# Editing a nanobody against phosphoglycerate mutase

The surface this nanobody covered on phosphoglycerate mutase from Nitrososphaerota consisted of an exposed strand, the loop leading into it, and a neighbouring helix with its short tail. Nothing here was measured: all structures and outcomes are predictions.

Target: MLSIFVDGSGGPDSGFGFFVKETGESFYKKEPGITNNQAEYMAIIEALKKYHNLQDEIVIYSDSKNTVSQLNHEFAINNSQLRLLAMEAWGLVAKYKNLKITWIPREKNMAGKMLGS

Starting nanobody: QVQLQESGGGLVQPGGSLRLSCAASGFSVSKYDMSWVRQAPGEGREWVSYINPSEDNIYYADSVKGRFTIARDNVKNTLYLLMDSLKSDDTAVYYCARRAVRESRDIVIRTTDVWGQGTQVTVSS

Co-folded model of the target and the binder:
Amino acid sequence: MLSIFVDGSGGPDSGFGFFVKETGESFYKKEPGITNNQAEYMAIIEALKKYHNLQDEIVIYSDSKNTVSQLNHEFAINNSQLRLLAMEAWGLVAKYKNLKITWIPREKNMAGKMLGS
Amino acid sequence: QVQLQESGGGLVQPGGSLRLSCAASGFSVSKYDMSWVRQAPGEGREWVSYINPSEDNIYYADSVKGRFTIARDNVKNTLYLLMDSLKSDDTAVYYCARRAVRESRDIVIRTTDVWGQGTQVTVSS
Repeated sequence: MLSIFVDGSGGPDSGFGFFVKETGESFYKKEPGITNNQAEYMAIIEALKKYHNLQDEIVIYSDSKNTVSQLNHEFAINNSQLRLLAMEAWGLVAKYKNLKITWIPREKNMAGKMLGS
Repeated sequence: QVQLQESGGGLVQPGGSLRLSCAASGFSVSKYDMSWVRQAPGEGREWVSYINPSEDNIYYADSVKGRFTIARDNVKNTLYLLMDSLKSDDTAVYYCARRAVRESRDIVIRTTDVWGQGTQVTVSS
């Protein structure tokens, strides 16, 4: 089982990344010119690209209710840029044997601290 | 050769204290992100604490915050975990870990590339 915590932020220090609880591995990329929502999608996509060949149970934790609900087909996606990102994510999700994308409160999201510096 | 060796574990009563030590050889603890990770029987790993080289980024898991303190002695090349107010839920094997950082202009990747053998902490009433 891998528990993957994602974090994305827009603004002056926009970027995205993830942290894997079981291995301690992390990835962070600065990406200027993106919104909070775009950054969160990009964090999830980057994690999905890295771990899609594993047979283990994979859980991706995000503190964005919008992103999680959109990717789980619970909310509509009205923004065209986010819809393109969601389509890319769904194509990757289809490669997984046992995957969940789950919402968590921000205070429980390990990524914010573990991606520091 | 690069090695981490933990010590200081043992049996302790609830409410007690322990200091874990992690002696490093083959590298300087001052130059790496260093971590304490624990694993209880039948459970996944829990990242208990870490400290970066400049000590301006220190992490504690919510389960230990206020009770545990990570510290580093660069002269002795040793990482410590000071554990106070121990509970039965703290029973685990505690591992010291080194995280290598690979950094380019816009990407930072961290991997855990050295693990100690672990030290058992048992908190029992």

Numbering runs sequentially along each chain, not by an antibody scheme. Initially, the binder's CDR3 lay along the exposed strand, with D106, V108 and R110 making backbone-to-backbone hydrogen bonds to target K30, Y28 and S26. Framework W47 and CDR2 residues Y50 and Y59 gathered around target M114. Each step edited the incumbent, meaning the best design so far.

## Step 1: Y50H, R99Q, I109L

Following Y to H at position 50, R to Q at position 99 and I to L at position 109, predicted binding was essentially unaltered, so the incumbent stayed. H50 lost contact with target K113 and M114, and Q99 in CDR3 gave up hydrogen bonds to target G24 and S26, suggesting these were dispensable. L109, still hydrophobic, kept its place against target F27.

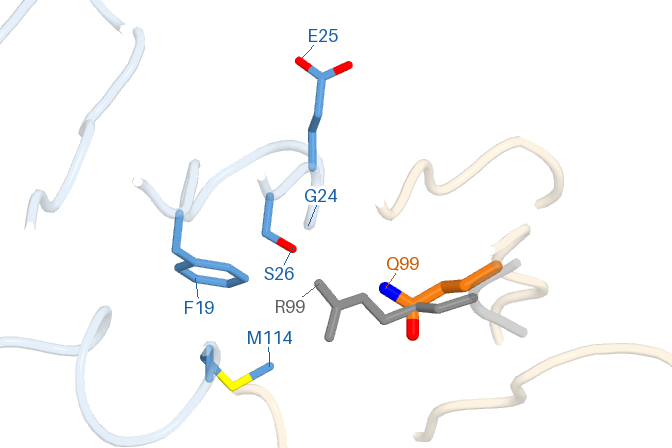
R to Q at position 99 near target G24 and S26, with the old side chain gray, the new one orange and target residues blue. The close-ups each come from a single predicted structure, whose polar contacts are dashed; the description keeps to bonds found in a majority of the models.

## Step 2: R99G, R110K

With R to G at position 99 and R to K at position 110, we saw far looser predicted binding. Both arginines had hydrogen-bonded to the target, but the variant could not be placed reliably. Glycine may have made CDR3 too flexible.

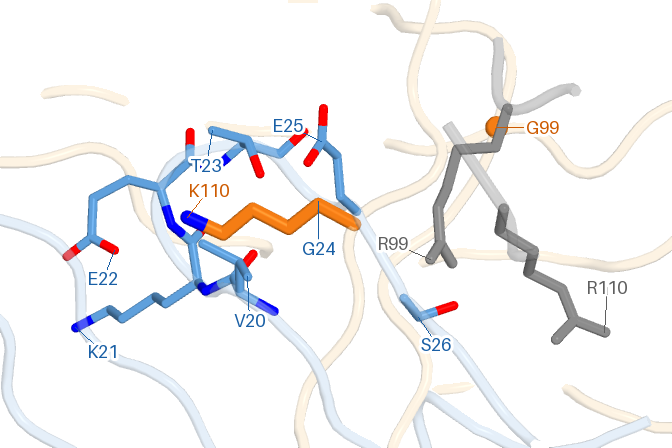
R to G at position 99 and R to K at position 110, overlaid on the incumbent's pose beside target V20 through S26.

## Step 3: N57D, R99K, I109L

Following N to D at position 57, R to K at position 99 and I to L at position 109, the complex showed severely impaired predicted binding. N57 in CDR2 had only grazed the target's helix and tail. No trustworthy pose emerged, leaving the cause unclear.

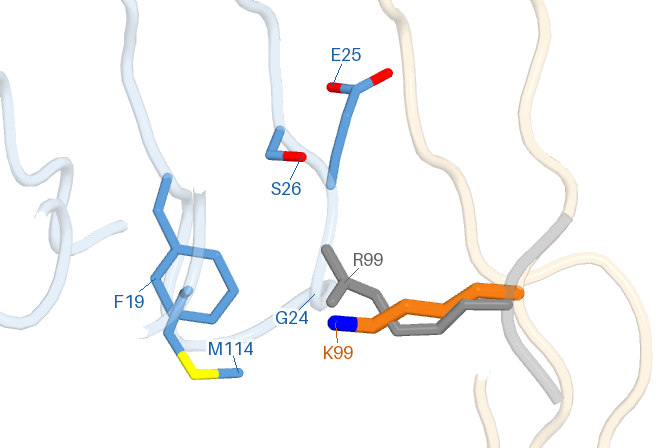
R to K at position 99, with target G24, E25 and S26.

## Step 4: Y59F, R99K, R110L

What Y to F at position 59, R to K at position 99 and R to L at position 110 did, basically, was leave predicted binding about as it was. The incumbent stayed.

F59 kept target M114 but lost K113, while K99 bonded to the target's T23 backbone instead of G24 and S26. L110 lost the bonds to target G116 and S117 but retained its backbone pairing with S26, which probably mattered more.

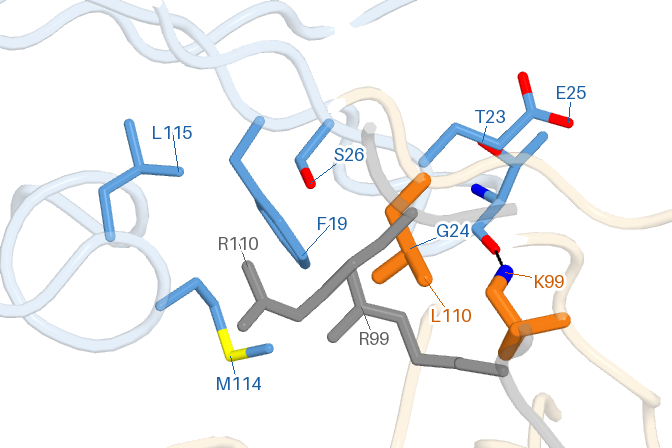
R to K at position 99 and R to L at position 110, near target T23 and S26.

## Step 5: I107F, V108L

As a result of I to F at position 107 and V to L at position 108, some predicted affinity was lost. F107 added target Y28 to its contacts with F27 and K29, and L108 kept the backbone pairing. The contacts don't explain the loss, though both edits removed beta-branched residues, which generally favor strands.

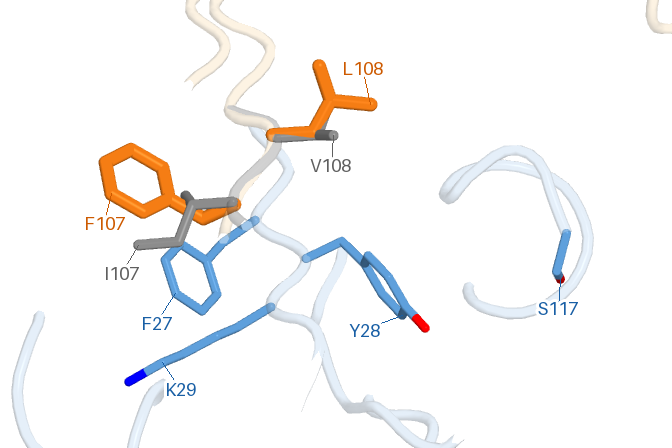
I to F at position 107 and V to L at position 108, beside target F27, Y28 and K29.

## Step 6: K31D, D106T, R110K

Following K to D at position 31, D to T at position 106 and R to K at position 110, predicted binding was enhanced, giving a new incumbent. Position 31 in CDR1 made no lasting contact either way. T106 and K110 preserved the strand pairing, and K110 still bonded to target G116, though no longer S117. Threonine's preference for strands may have helped, but it was not tested alone.

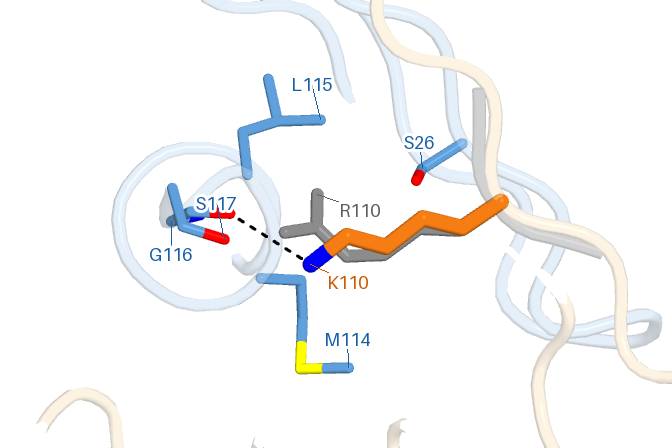
R to K at position 110, near target S26, G116 and S117.

## Step 7: N57Q, V108S, T112H

With N to Q at position 57, V to S at position 108 and T to H at position 112, we saw much looser modelled binding. The pose shifted, Q57 left the target's tail, and H112 lost threonine's hydrogen bond to target T23. S108 still paired with target Y28, but a small polar residue may have supported the strand poorly.

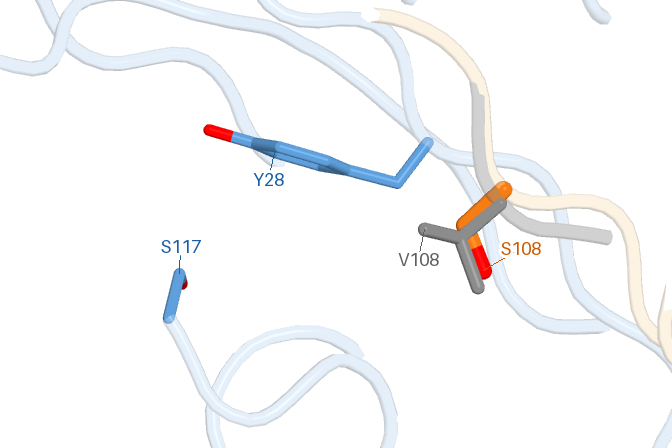
V to S at position 108, with target Y28 and S117.

## Step 8: Y50W, I107W

Following Y to W at position 50 and I to W at position 107, the complex showed impaired computed binding. W50 still leaned on target M114 but lost tyrosine's bond to the K113 backbone. W107 reached beyond target F27 and K29 to Y28 and E46, so wider contact was no guarantee of improvement.

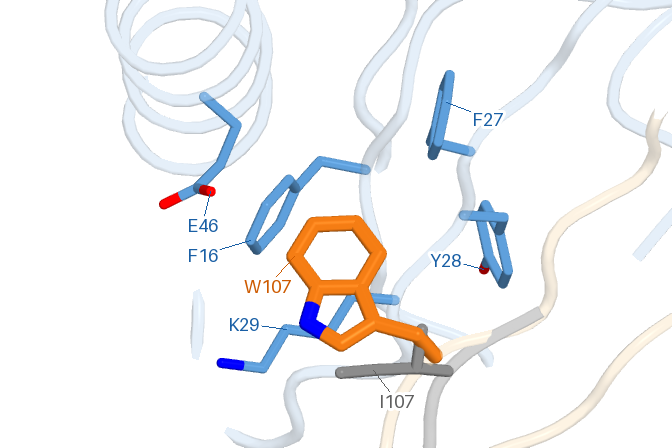
I to W at position 107, among target F27, Y28, K29 and E46.

## Step 9: N57Y, I107F

What N to Y at position 57 and I to F at position 107 did was leave expected binding roughly level, and neither was kept. Y57 turned a glancing contact into packing against target G116 and S117, plus a bond to the K113 backbone. Meanwhile F107 lost target F27, and binder R99 lost its bond to target S26. These changes may have cancelled out.

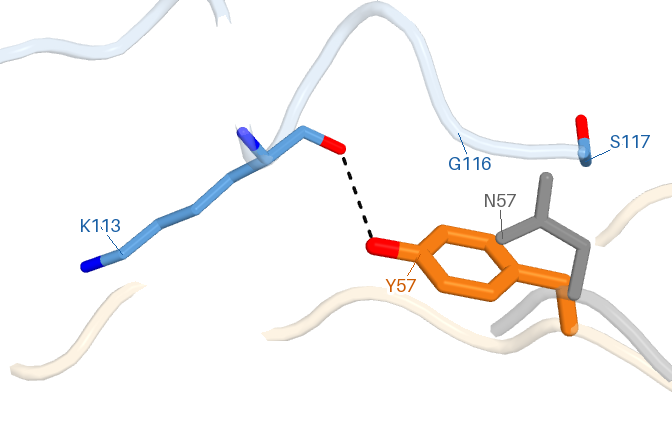
N to Y at position 57, beside target K113, G116 and S117.

## Step 10: Y50L, R99M, K110D

As a result of Y to L at position 50, R to M at position 99 and K to D at position 110, predicted affinity fell sharply. No dependable pose remained. All three old side chains could donate hydrogen bonds to the target's backbone, whereas their replacements could not, and losing them together may have been too much.

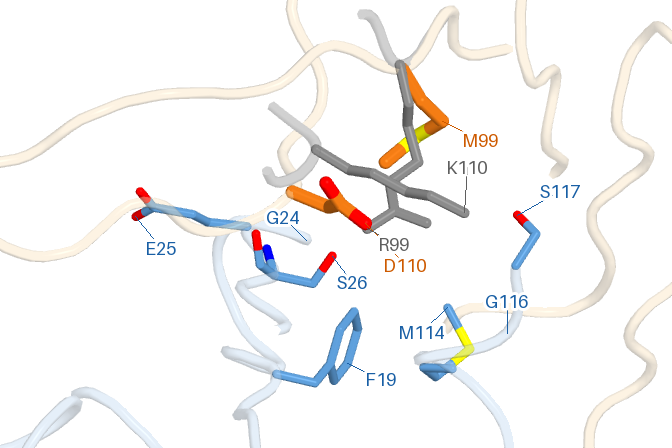
R to M at position 99 and K to D at position 110, overlaid on the incumbent's pose near target G24, S26 and G116.

## Step 11: R99Q, E103R

Following R to Q at position 99 and E to R at position 103, predicted binding was enhanced, and both edits were carried forward. Q99 held the bond to target G24 but not S26. In CDR3, R103 brushed target S117, whereas glutamate had made no stable contact. A positive charge plausibly suited this end of the target chain better. Elsewhere, binder E46 gained contact with target K21, and binder I107 lost target F27.

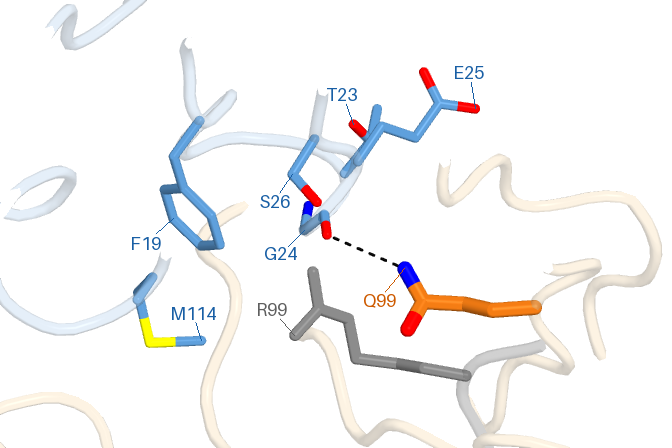
R to Q at position 99, near target T23, G24 and S26.

## Step 12: Q99V, A100K, V108I

With Q to V at position 99, A to K at position 100 and V to I at position 108, we saw tighter predicted binding and a new incumbent. V99 lost the bond to target G24, binder T112 lost its bond to target T23, and position 100 remained without steady contact. I108 kept its backbone pairing and now nestled against target Y28 and G116. Its extra carbon, with beta-branching preserved, offered the likeliest explanation, though the edit was not isolated.

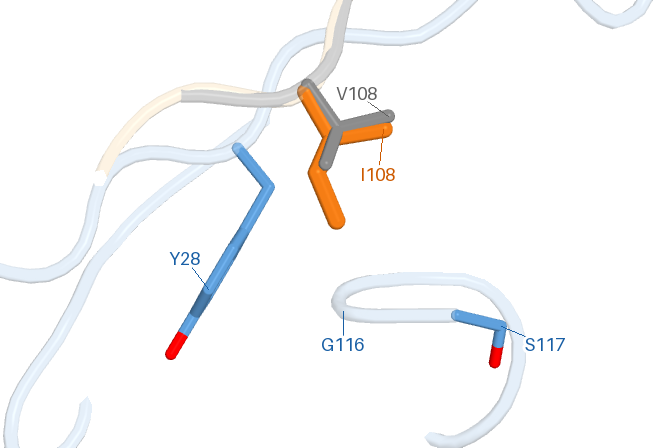
V to I at position 108, beside target Y28, G116 and S117.

## Step 13: R103K, I107F

Following R to K at position 103 and I to F at position 107, the modelled complex showed impaired binding. The incumbent's R103 had hydrogen-bonded to the backbone of target S117. Lysine did not, suggesting that charge alone was insufficient. F107 kept contact with target K29, but binder I108 came off target G116.

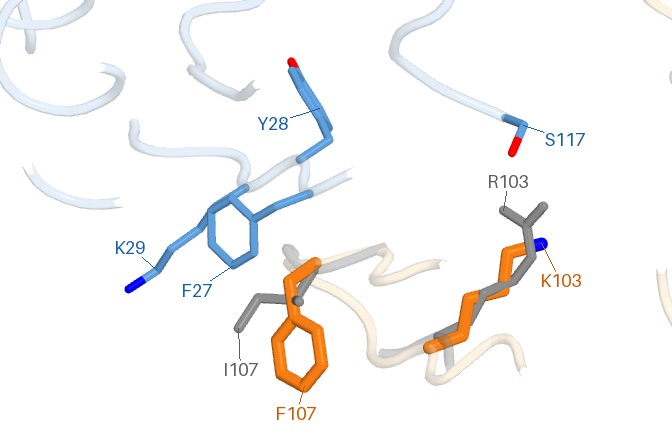
R to K at position 103 and I to F at position 107, with target K29 and S117.

## Step 14: R103E, T106D

What R to E at position 103 and T to D at position 106 did, basically, was reduce predicted binding. These reversions kept the pairing with target K30 and restored binder I107's contact with target F27. However, the bond from position 103 to target S117 vanished, as did I108's contact with target G116, again suggesting that the tail mattered.

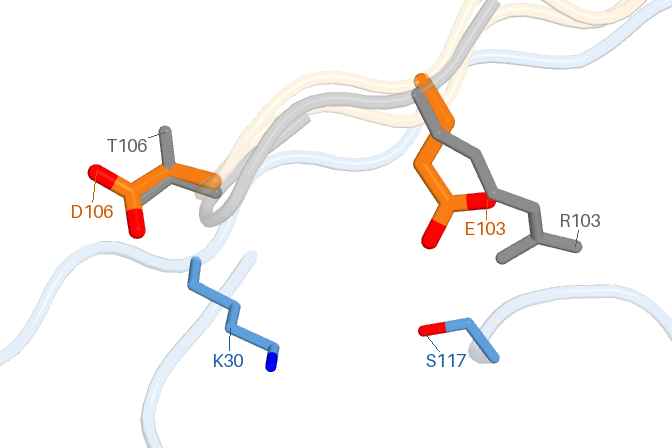
R to E at position 103 and T to D at position 106, with target K30 and S117.

## Step 15: N57S, R103S, I108Y

As a result of N to S at position 57, R to S at position 103 and I to Y at position 108, a great deal of predicted affinity was lost. Neither serine held target S117, and binder Y59 lost its bond there too. Y108 stayed on target Y28 but traded G116 for packing and a hydrogen bond with K30, apparently a poor substitute for gripping the tail.

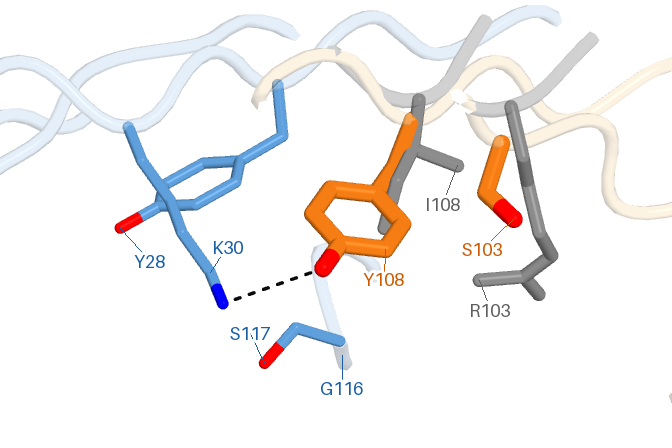
R to S at position 103 and I to Y at position 108, with target Y28, K30, G116 and S117.

## The resulting design

The best design came from step 12, with far better predicted binding than the start and a confidently modelled interface. It carried D31, V99, K100, R103, T106, I108 and K110.

Final nanobody: QVQLQESGGGLVQPGGSLRLSCAASGFSVSDYDMSWVRQAPGEGREWVSYINPSEDNIYYADSVKGRFTIARDNVKNTLYLLMDSLKSDDTAVYYCARVKVRRSRTIIIKTTDVWGQGTQVTVSS

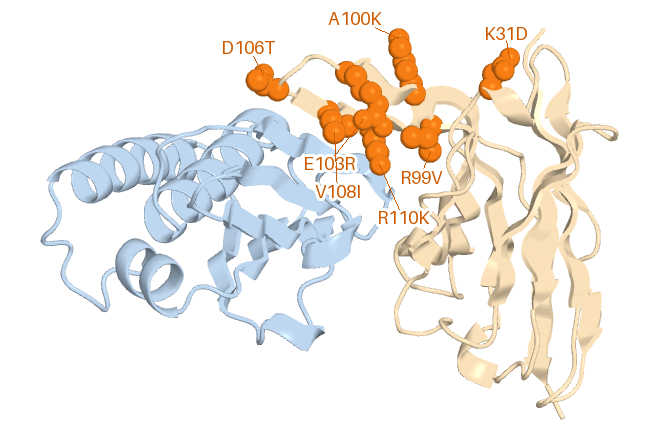
The whole final complex, with the target pale blue, the binder pale orange and side chains that differ from the start as orange spheres.

## What this target wants

The predictions favored a CDR3 strand pairing binder positions 106, 108 and 110 with target K30, Y28 and S26. The preferred side chains were beta-branched: threonine at 106 and isoleucine at 107 and 108. An aliphatic residue at 109 covered target F27, and arginine at 103 reached target S117. Binder W47, never edited, covered the target's hydrophobic patch of F19, M110 and M114, with an aromatic at 59 alongside.

Position 99 needed no target contact. Designs with aromatics at 107, leucine, serine or tyrosine at 108, or replacements for R103 never improved, and those with glycine at 99 or aspartate at 110 fared badly. The predictions favored avoiding these, with the caveat that every edit was tested alongside others.